Mutating a nanobody against a DNA repair methyltransferase

The target was methylated-DNA--[protein]-cysteine S-methyltransferase from Alcaligenaceae.

Target sequence: MAIFLRTRDELAEYFDGTRQMFSVPLLLEGSAFQKKVWRALLDIPYGEYVSYGDIAVAVGMQRKHARPVGTAVGQNPITIIVPCHRVLAGSGRLNGYTGGLDRKLALLQREGFDLH

Starting nanobody, numbered sequentially along the chain: QVQLVESGGGSVQAGGSLRLSCAASGRTISTHNMAWFRQAPGKERENVAVIRFIADRTYYAESVKGRFTISRDNAKNTVYLQMNSLKPEDTAVYYCAAEETPTGGEPTPETMAYWGQGTQVTVSS

Computed backbone of the complex, before any changes:
């Protein structure tokens, strides 16, 4: 009962601008590699971003091995709460987002970024 | 699962420098946020510096910003705190700590899963 109501309420607060961090418990199912990537995403603070190479290093890979990281980032099952929108290319390009780049840019702008 | 051992503490005159080390064992620290806390007698334990495992981003308490530097060496499984321009108010027991689950928020004593035993730093005027 409580988990759906709590999730709805926390998302409403995020979009209202009154919540920056989610407290709902998460069950993320996937490969061991996917879970490592998604765990690393959860550490990216509100209002910040990292590169795909940064995530690669964080999960024990070389920076140059960012392609499998990008795939796992795109397979994130719970967007917004697991903040895959906070991952950019090393160049600063958005690259991709489930649901489209317009949504990724909107989420980043909500968090205080001025991206193009 | 993670054991942390601090070293490098001691007594120093105001204006001096010390380098603290935190050797970790049991598991690699490369996937953990690491922090230094300190506690002066009769005071609450306070966050001094943080190094995140994502992009090695660092945070410092305002009272030490510009004077202290946190770093890590993942090959040696060790975190360091370089303390320069020390003041008597820096006198405290310094603790190394590790966060088990990333939160994206500021580390607090309540979010740390592993703690070292502490090393004393004494700065005399």
């Amino acid at each position: 009962m409580a988990i759906f109501l709590r999730t709805r309420d926390e998302l409403a607060e995020y979009f209202d601008g009154t919540r920056q961090m989610f407290s709902v418990p998460l069950l993320l199912e996937g490969s061991a590699f996917q879970k490592k990537v998604w765990r690393a995403l959860l550490d990216i603070p509100y209002g910040e971003y990292v590169s795909y190479g940064d995530i690669a290093v964080a999960v024990g890979m070389q920076r140059k091995h960012a392609r499998p990281v990008g795939t796992a980032v795109g397979q994130n099952p719970i967007t917004i709460i697991v903040p895959c929108h906070r991952v950019l290319a090393g160049s600063g390009r958005l690259n991709g987002y489930t649901g489209g780049l317009d949504r990724k840019l909107a989420l980043l702008q909500r968090e205080g970024f001025d991206l193009h | 699962q993670v054991q942390l051992v601090e070293s490098g503490g001691g007594s120093v005159q105001a204006g001096g420098s010390l380098r603290l080390s935190c050797a970790a064992s049991g598991r690699t620290i490369s996937t953990h946020n690491m922090a230094w806390f300190r506690q002066a007698p009769g005071k609450e334990r306070e966050n001094v510096a943080v190094i995140r495992f994502i992009a090695d981003r660092t945070y410092y308490a305002e009272s030490v910003k510009g004077r202290f530097t946190i770093s890590r060496d993942n090959a040696k499984n060790t975190v360091y705190l370089q303390m320069n321009s020390l003041k008597p108010e820096d006198t405290a027991v310094y603790y190394c700590a590790a966060e088990e689950t990333p939160t994206g928020g500021e580390p607090t004593p309540e979010t740390m899963a592993y703690w070292g035993q502490g090393t004393q730093v004494t700065v005399s005027s």

Every structure and outcome here reflects a computer prediction of the interface, and none was measured in a laboratory.

The first round paired Ser30Phe in the nanobody's CDR1 loop with Ile54Val in CDR2. Ser30 had grazed the target's Ala58, while Ile54 lay against its Asp43, Val50 and Ile55. Predicted affinity rose, making this the running best. Phe30 brushed target residues Ala58 through Gly60, and Val54 traded the target's Ile55 for Ala40 and Ala58. Either may have improved the nonpolar fit.

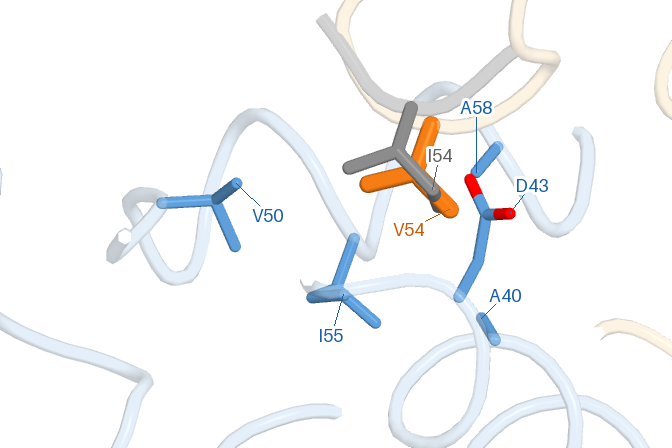
Ile54Val, with the old side chain gray, the new one orange, and target Ala40, Asp43, Val50, Ile55 and Ala58 blue. These views use one predicted model apiece and draw its polar contacts as dashes; the description keeps to bonds found in a majority of the models.

Next came Thr31Ser and Arg52Leu. The backbone of Thr31 had hydrogen-bonded to target Arg39, and Arg52 had formed a salt bridge with Asp43 on the same target helix. Predicted affinity fell sharply, and the nanobody could not be placed reliably. Leucine cannot pair with a carboxylate, a plausible cause, though the serine may have contributed.

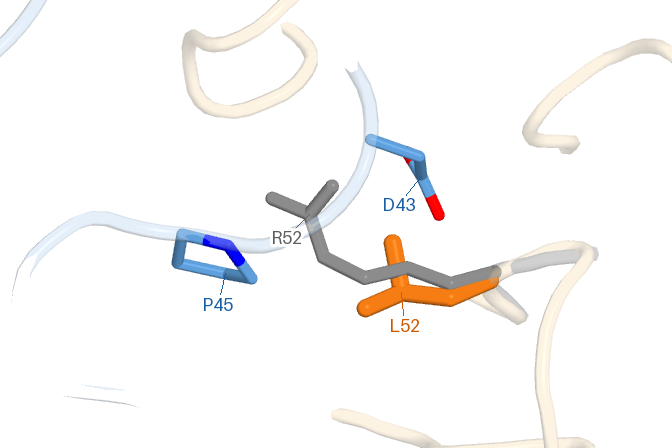
Arg52Leu, overlaid on the earlier pose, with target Asp43 and Pro45.

Round three tried Val54Ile with Gly104Arg in CDR3. Val54 had nestled among target Ala40, Asp43, Val50 and Ala58, and Gly104 had shared a backbone hydrogen bond with target Leu42. The pair was expected to hurt badly, and no dependable pose emerged. Since the starting design had accommodated isoleucine, suspicion leaned toward the bulky arginine.

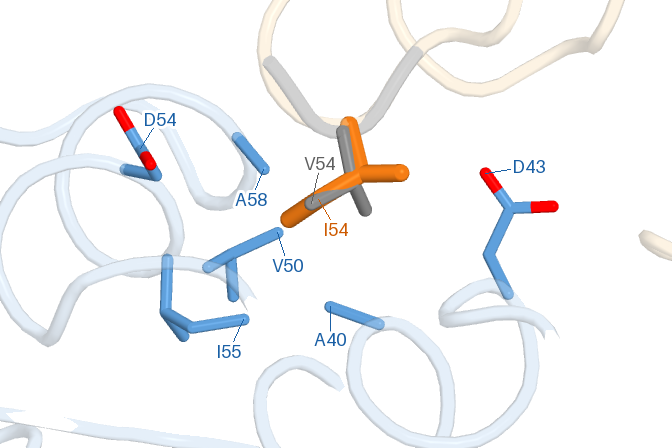
Val54Ile among target Ala40, Asp43, Val50 and Ala58.

Phe53Trp and Glu100Asp followed. Phe53 had rested on target Ala40, Asp43 and Ala58, and the Glu100 backbone had bonded to target Arg39. Predicted affinity fell. Tryptophan kept the same partners, but nanobody positions 31 and 100 both lost their bonds to Arg39. The larger ring or the shorter acid may have shifted the loops.

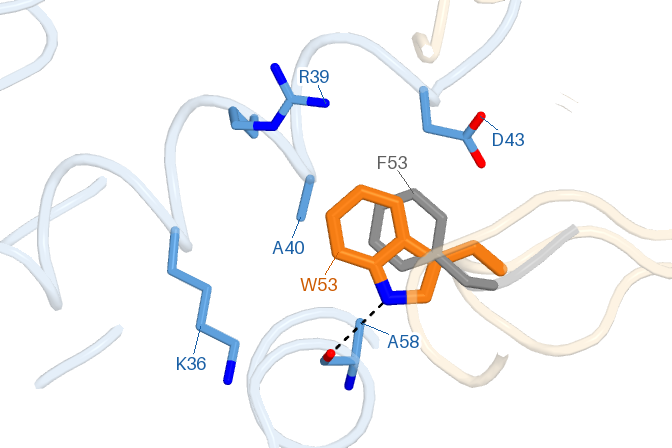
Phe53Trp beside target Arg39, Ala40, Asp43 and Ala58.

Round five combined Thr31Tyr and Pro102Asp. Thr31 had held target Arg39 through its backbone, and Pro102 had leaned on target Arg39, Leu42 and Asp43. The fall in predicted affinity was large. Asp102 retained only Leu42, Tyr31 skimmed target Ala58 through Gly60, and both backbone bonds to Arg39 vanished. Extra bulk at 31 and an acid near Asp43 were both plausible liabilities.

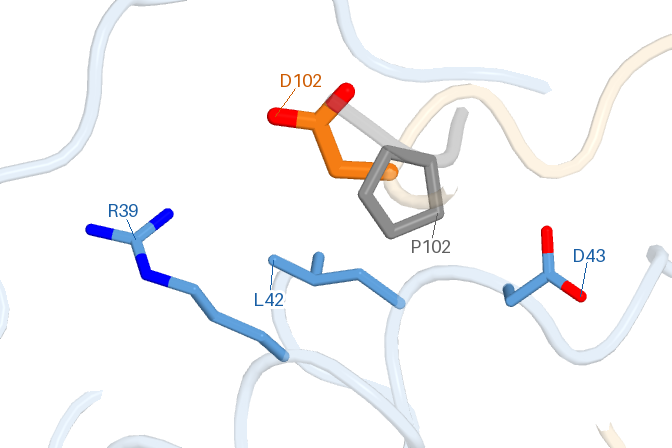
Pro102Asp with target Arg39, Leu42 and Asp43.

Thr31Ala then changed that Arg39 partner again, alongside Glu106Pro at a CDR3 position without a lasting contact. These mutations were expected to help, and both joined the running best. Ala31 kept the backbone bond, so that bond did not need threonine's hydroxyl. Pro106 lightly met target Met21 and may have stiffened its loop, though the credit could not be divided.

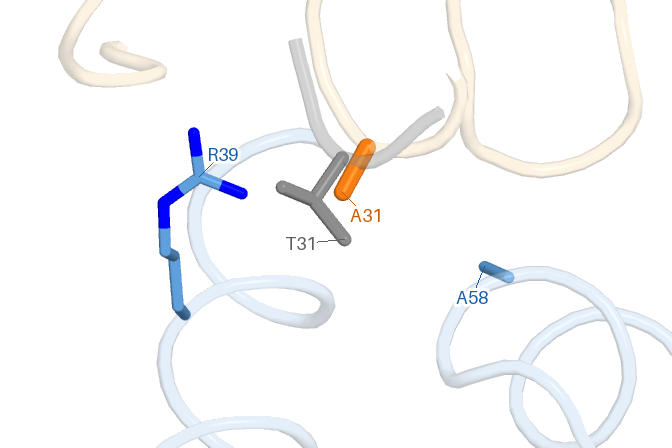
Thr31Ala with target Arg39 and Ala58.

Round seven brought Ala31Ser and Arg57Tyr. Ala31 had bonded to target Arg39, while Arg57 had made a salt bridge to target Glu48 and a hydrogen bond to the backbone of neighboring Tyr49. Predicted affinity dropped steeply. Both hydrogen bonds survived the substitutions, which pointed to the missing charge pair with Glu48 as the likely cost.

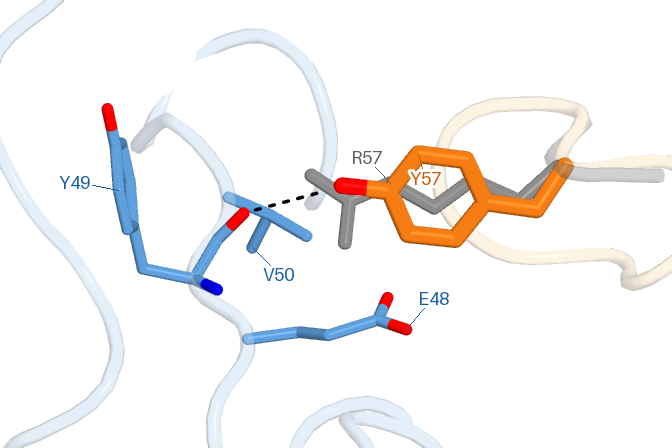
Arg57Tyr beside target Glu48, Tyr49 and Val50.

Arg52Lys and Val54Gln came next. Arg52 had gripped both the side chain and backbone of target Asp43 and lain against Pro45, while Val54 occupied the target's largely nonpolar patch around Val50. This was expected to hurt greatly, and the complex had no trustworthy arrangement. Lysine may have lacked arginine's spread of hydrogen bond donors, and glutamine may have been too long and polar.

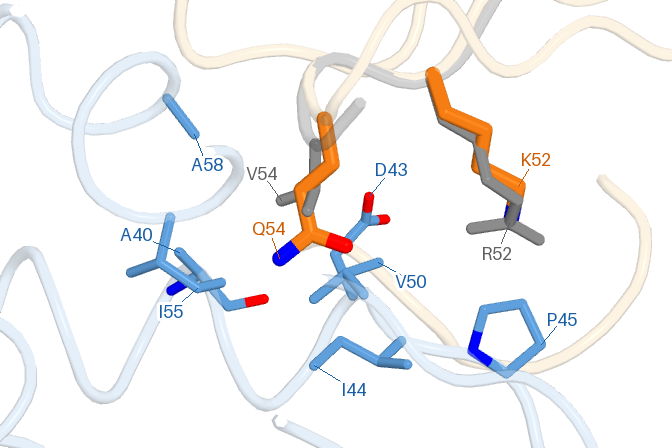
Val54Gln and Arg52Lys, overlaid on the earlier pose, near target Asp43, Pro45 and Val50.

Round nine put Arg52Lys with Pro102Ile, replacing two residues that had touched target Asp43. Again predicted affinity fell far, leaving the placement uncertain. The repeat suggested that positive charge alone was insufficient at 52, although lysine was never tested by itself.

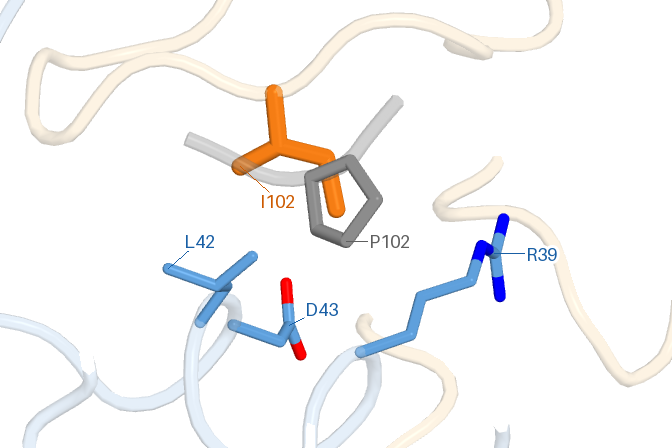
Pro102Ile, overlaid on the earlier pose, with target Arg39, Leu42 and Asp43.

Pro102Gly and Gly104Arg then altered the proline lying on the target helix and the glycine bonded to its Leu42. Predicted affinity declined. Arg104 found hydrogen bonds to the backbone of target Phe22, Ser23 and Val24, but Gly102 made no lasting contact and both backbone bonds to target Arg39 disappeared. The new bonds apparently could not repay the loosened hold on the helix.

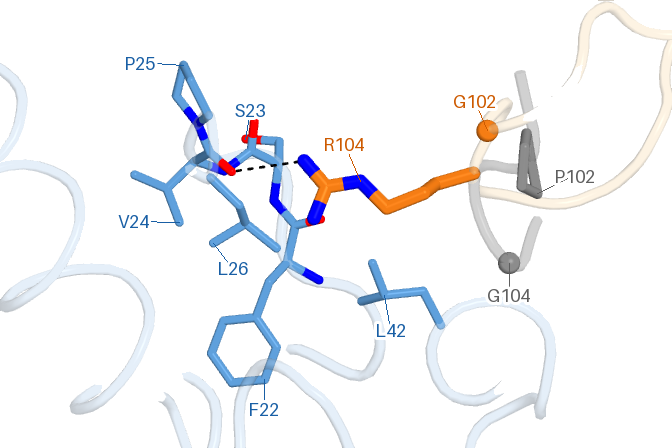
Gly104Arg and Pro102Gly, with the old binder overlaid on the new pose, near target Phe22, Ser23, Val24 and Leu42.

Round eleven tried Phe53Tyr and Val54Ile, where both old residues had touched target Ala40, Asp43 and Ala58. The combination was expected to hurt. Tyr53 lost Ala40, Ile54 shifted its contacts toward target Ile55, and the nanobody's Arg52 and Gly104 lost their bonds to the target backbone. This patch seemed to leave little room for even small additions.

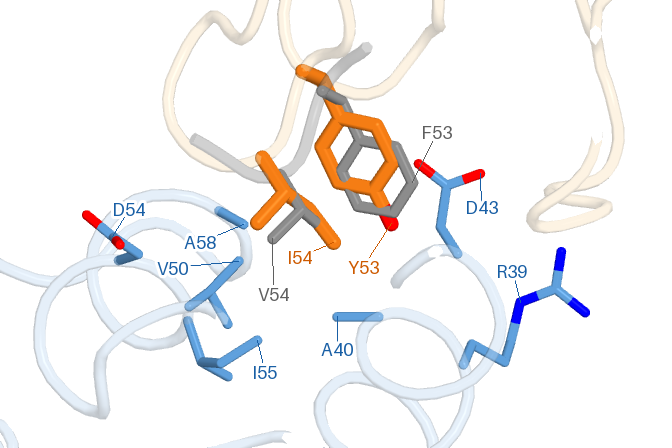
Val54Ile and Phe53Tyr among target Ala40, Asp43, Val50, Ile55 and Ala58.

Phe30Arg and Glu100Gly followed. Phe30 had skimmed target Ala58 through Gly60, and Glu100 had offered its backbone to target Arg39. Predicted affinity was essentially unchanged, so the running best stayed. Arg30 settled against Ala58 and Gly60, nanobody Val54 lost Ala58, and Gly100 kept the bond. Neither original side chain appeared essential, unless opposing effects cancelled.

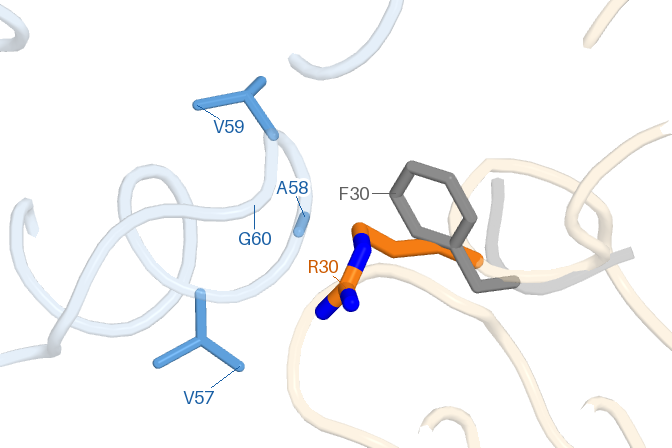
Phe30Arg beside target Val57 through Gly60.

In round thirteen, Val54Tyr and Arg57Val replaced the valine beside target Val50 and the arginine holding target Glu48 and Tyr49. Predicted affinity plunged, with no credible pose to inspect. Crowding at 54 and removal of the salt bridge at 57 were both reasonable explanations.

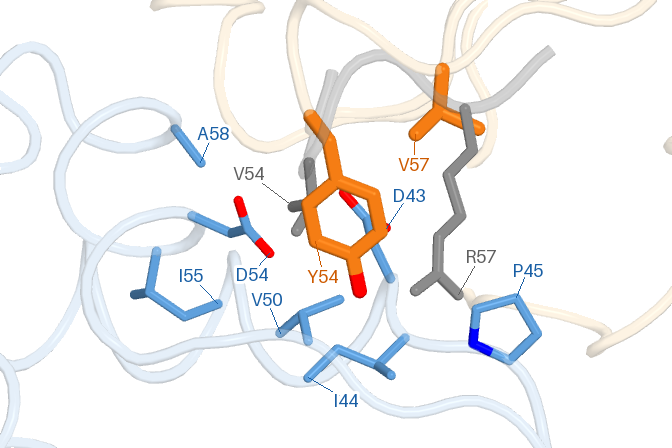
Val54Tyr and Arg57Val near target Asp43, Val50, Ile55 and Ala58.

Then came Asn33Lys and Pro106Leu. Asn33 in CDR1 had hydrogen-bonded to target Asp43, and Pro106 had grazed target Met21. These were expected to hurt severely, and the binding geometry was unresolved. Despite its complementary charge, lysine may have been too long for the space by Asp43, or losing proline may have slackened CDR3.

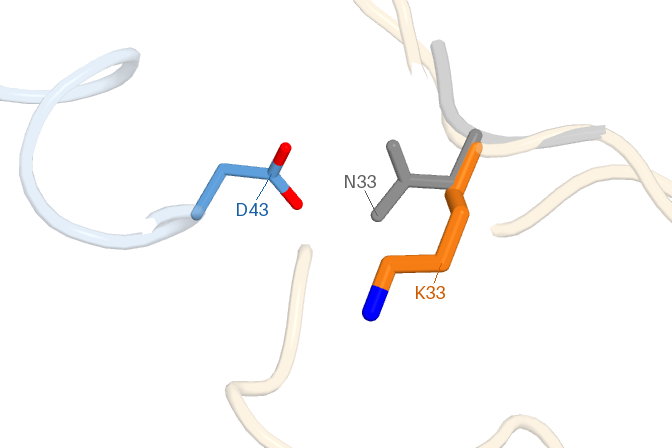
Asn33Lys, overlaid on the earlier pose, with target Asp43.

Round fifteen introduced Gly104Leu and Gly105Phe. The first glycine had bonded to target Leu42, and the second had just reached target Met21. Predicted affinity fell heavily, and no convincing placement was found. This stretch of CDR3 probably relied on glycine's small size or backbone freedom.

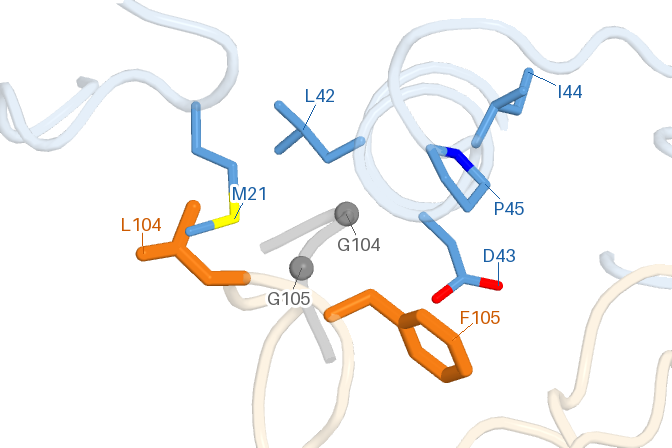
Gly104Leu and Gly105Phe, overlaid on the earlier pose, near target Met21 and Leu42.

Asn33Ser and Pro107Phe came next. Asn33 had bonded to target Asp43, whereas Pro107 had no regular partner on the target. Predicted affinity rose, and both mutations entered the running best. Ser33 preserved the bond, the Val54 backbone gained one to Asp43, and nanobody Tyr59 came to rest on target Glu48. The shorter serine may have allowed a closer fit, though Phe107, still without a stable contact, could have acted indirectly.

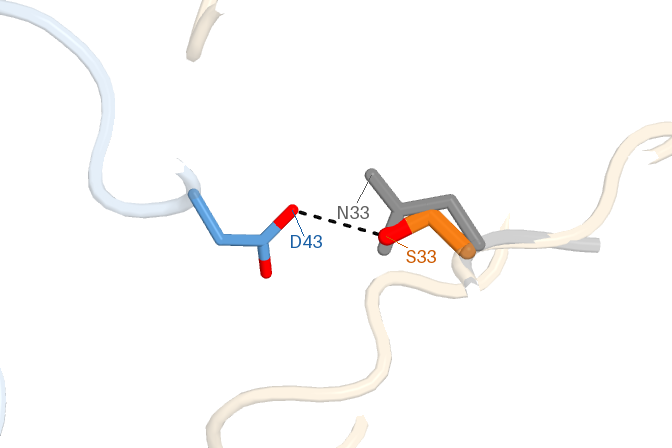
Asn33Ser with target Asp43.

Round seventeen combined Phe53His and Tyr59Asn. Phe53 had covered target Ala40, Asp43 and Ala58, and Tyr59 had both pressed against and hydrogen-bonded to target Glu48. Predicted affinity fell. His53 lost Asp43, Asn59 had no steady partner, and nanobody Arg52 and Arg57 lost their bonds to the target backbone. The smaller, more polar residues probably supported CDR2 less well.

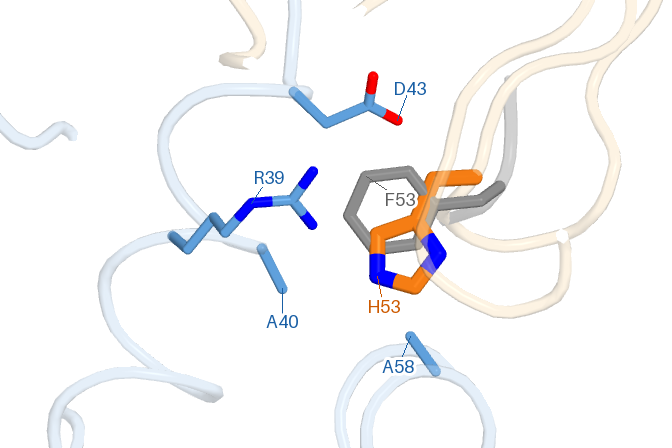
Phe53His beside target Arg39, Ala40, Asp43 and Ala58.

The best design overall came from round sixteen and carried Ser30Phe, Thr31Ala, Asn33Ser, Ile54Val, Glu106Pro and Pro107Phe. Its interface was modelled with confidence, and its predicted affinity stood far above that of the start.

Final sequence: QVQLVESGGGSVQAGGSLRLSCAASGRTIFAHSMAWFRQAPGKERENVAVIRFVADRTYYAESVKGRFTISRDNAKNTVYLQMNSLKPEDTAVYYCAAEETPTGGPFTPETMAYWGQGTQVTVSS

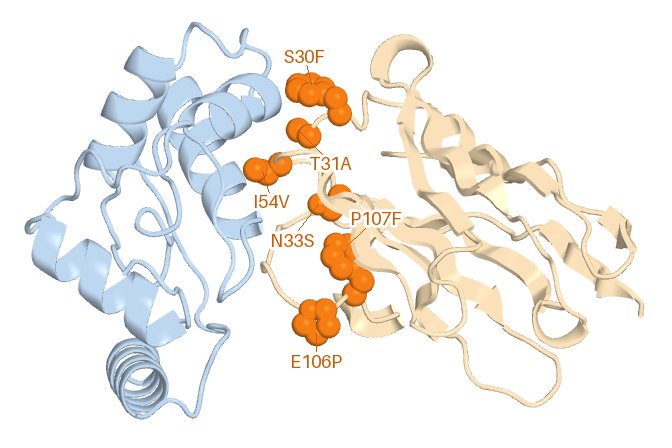
The whole final complex, with the target pale blue, the binder pale orange and the mutated side chains as orange spheres.

The predictions favored a binder organized around the target's Asp43, with arginine at binder position 52, a small hydrogen-bonding residue at 33, and phenylalanine at 53 and compact valine at 54 against the neighboring helix surfaces. They also favored Arg57 and Tyr59 facing the target's Glu48. Elsewhere the binder's backbone did much of the work, reaching target Arg39 from positions 31 and 100 and target Leu42 from Gly104, with Pro102 lying along the helix. Alanine suited position 31, while 30 and 100 appeared more forgiving. Because mutations always came in pairs, these preferences remained inferences, but the predictions argued against replacing either arginine or Pro102, enlarging 31, 33, 53 or 54, or putting bulky side chains on the glycines at 104 and 105.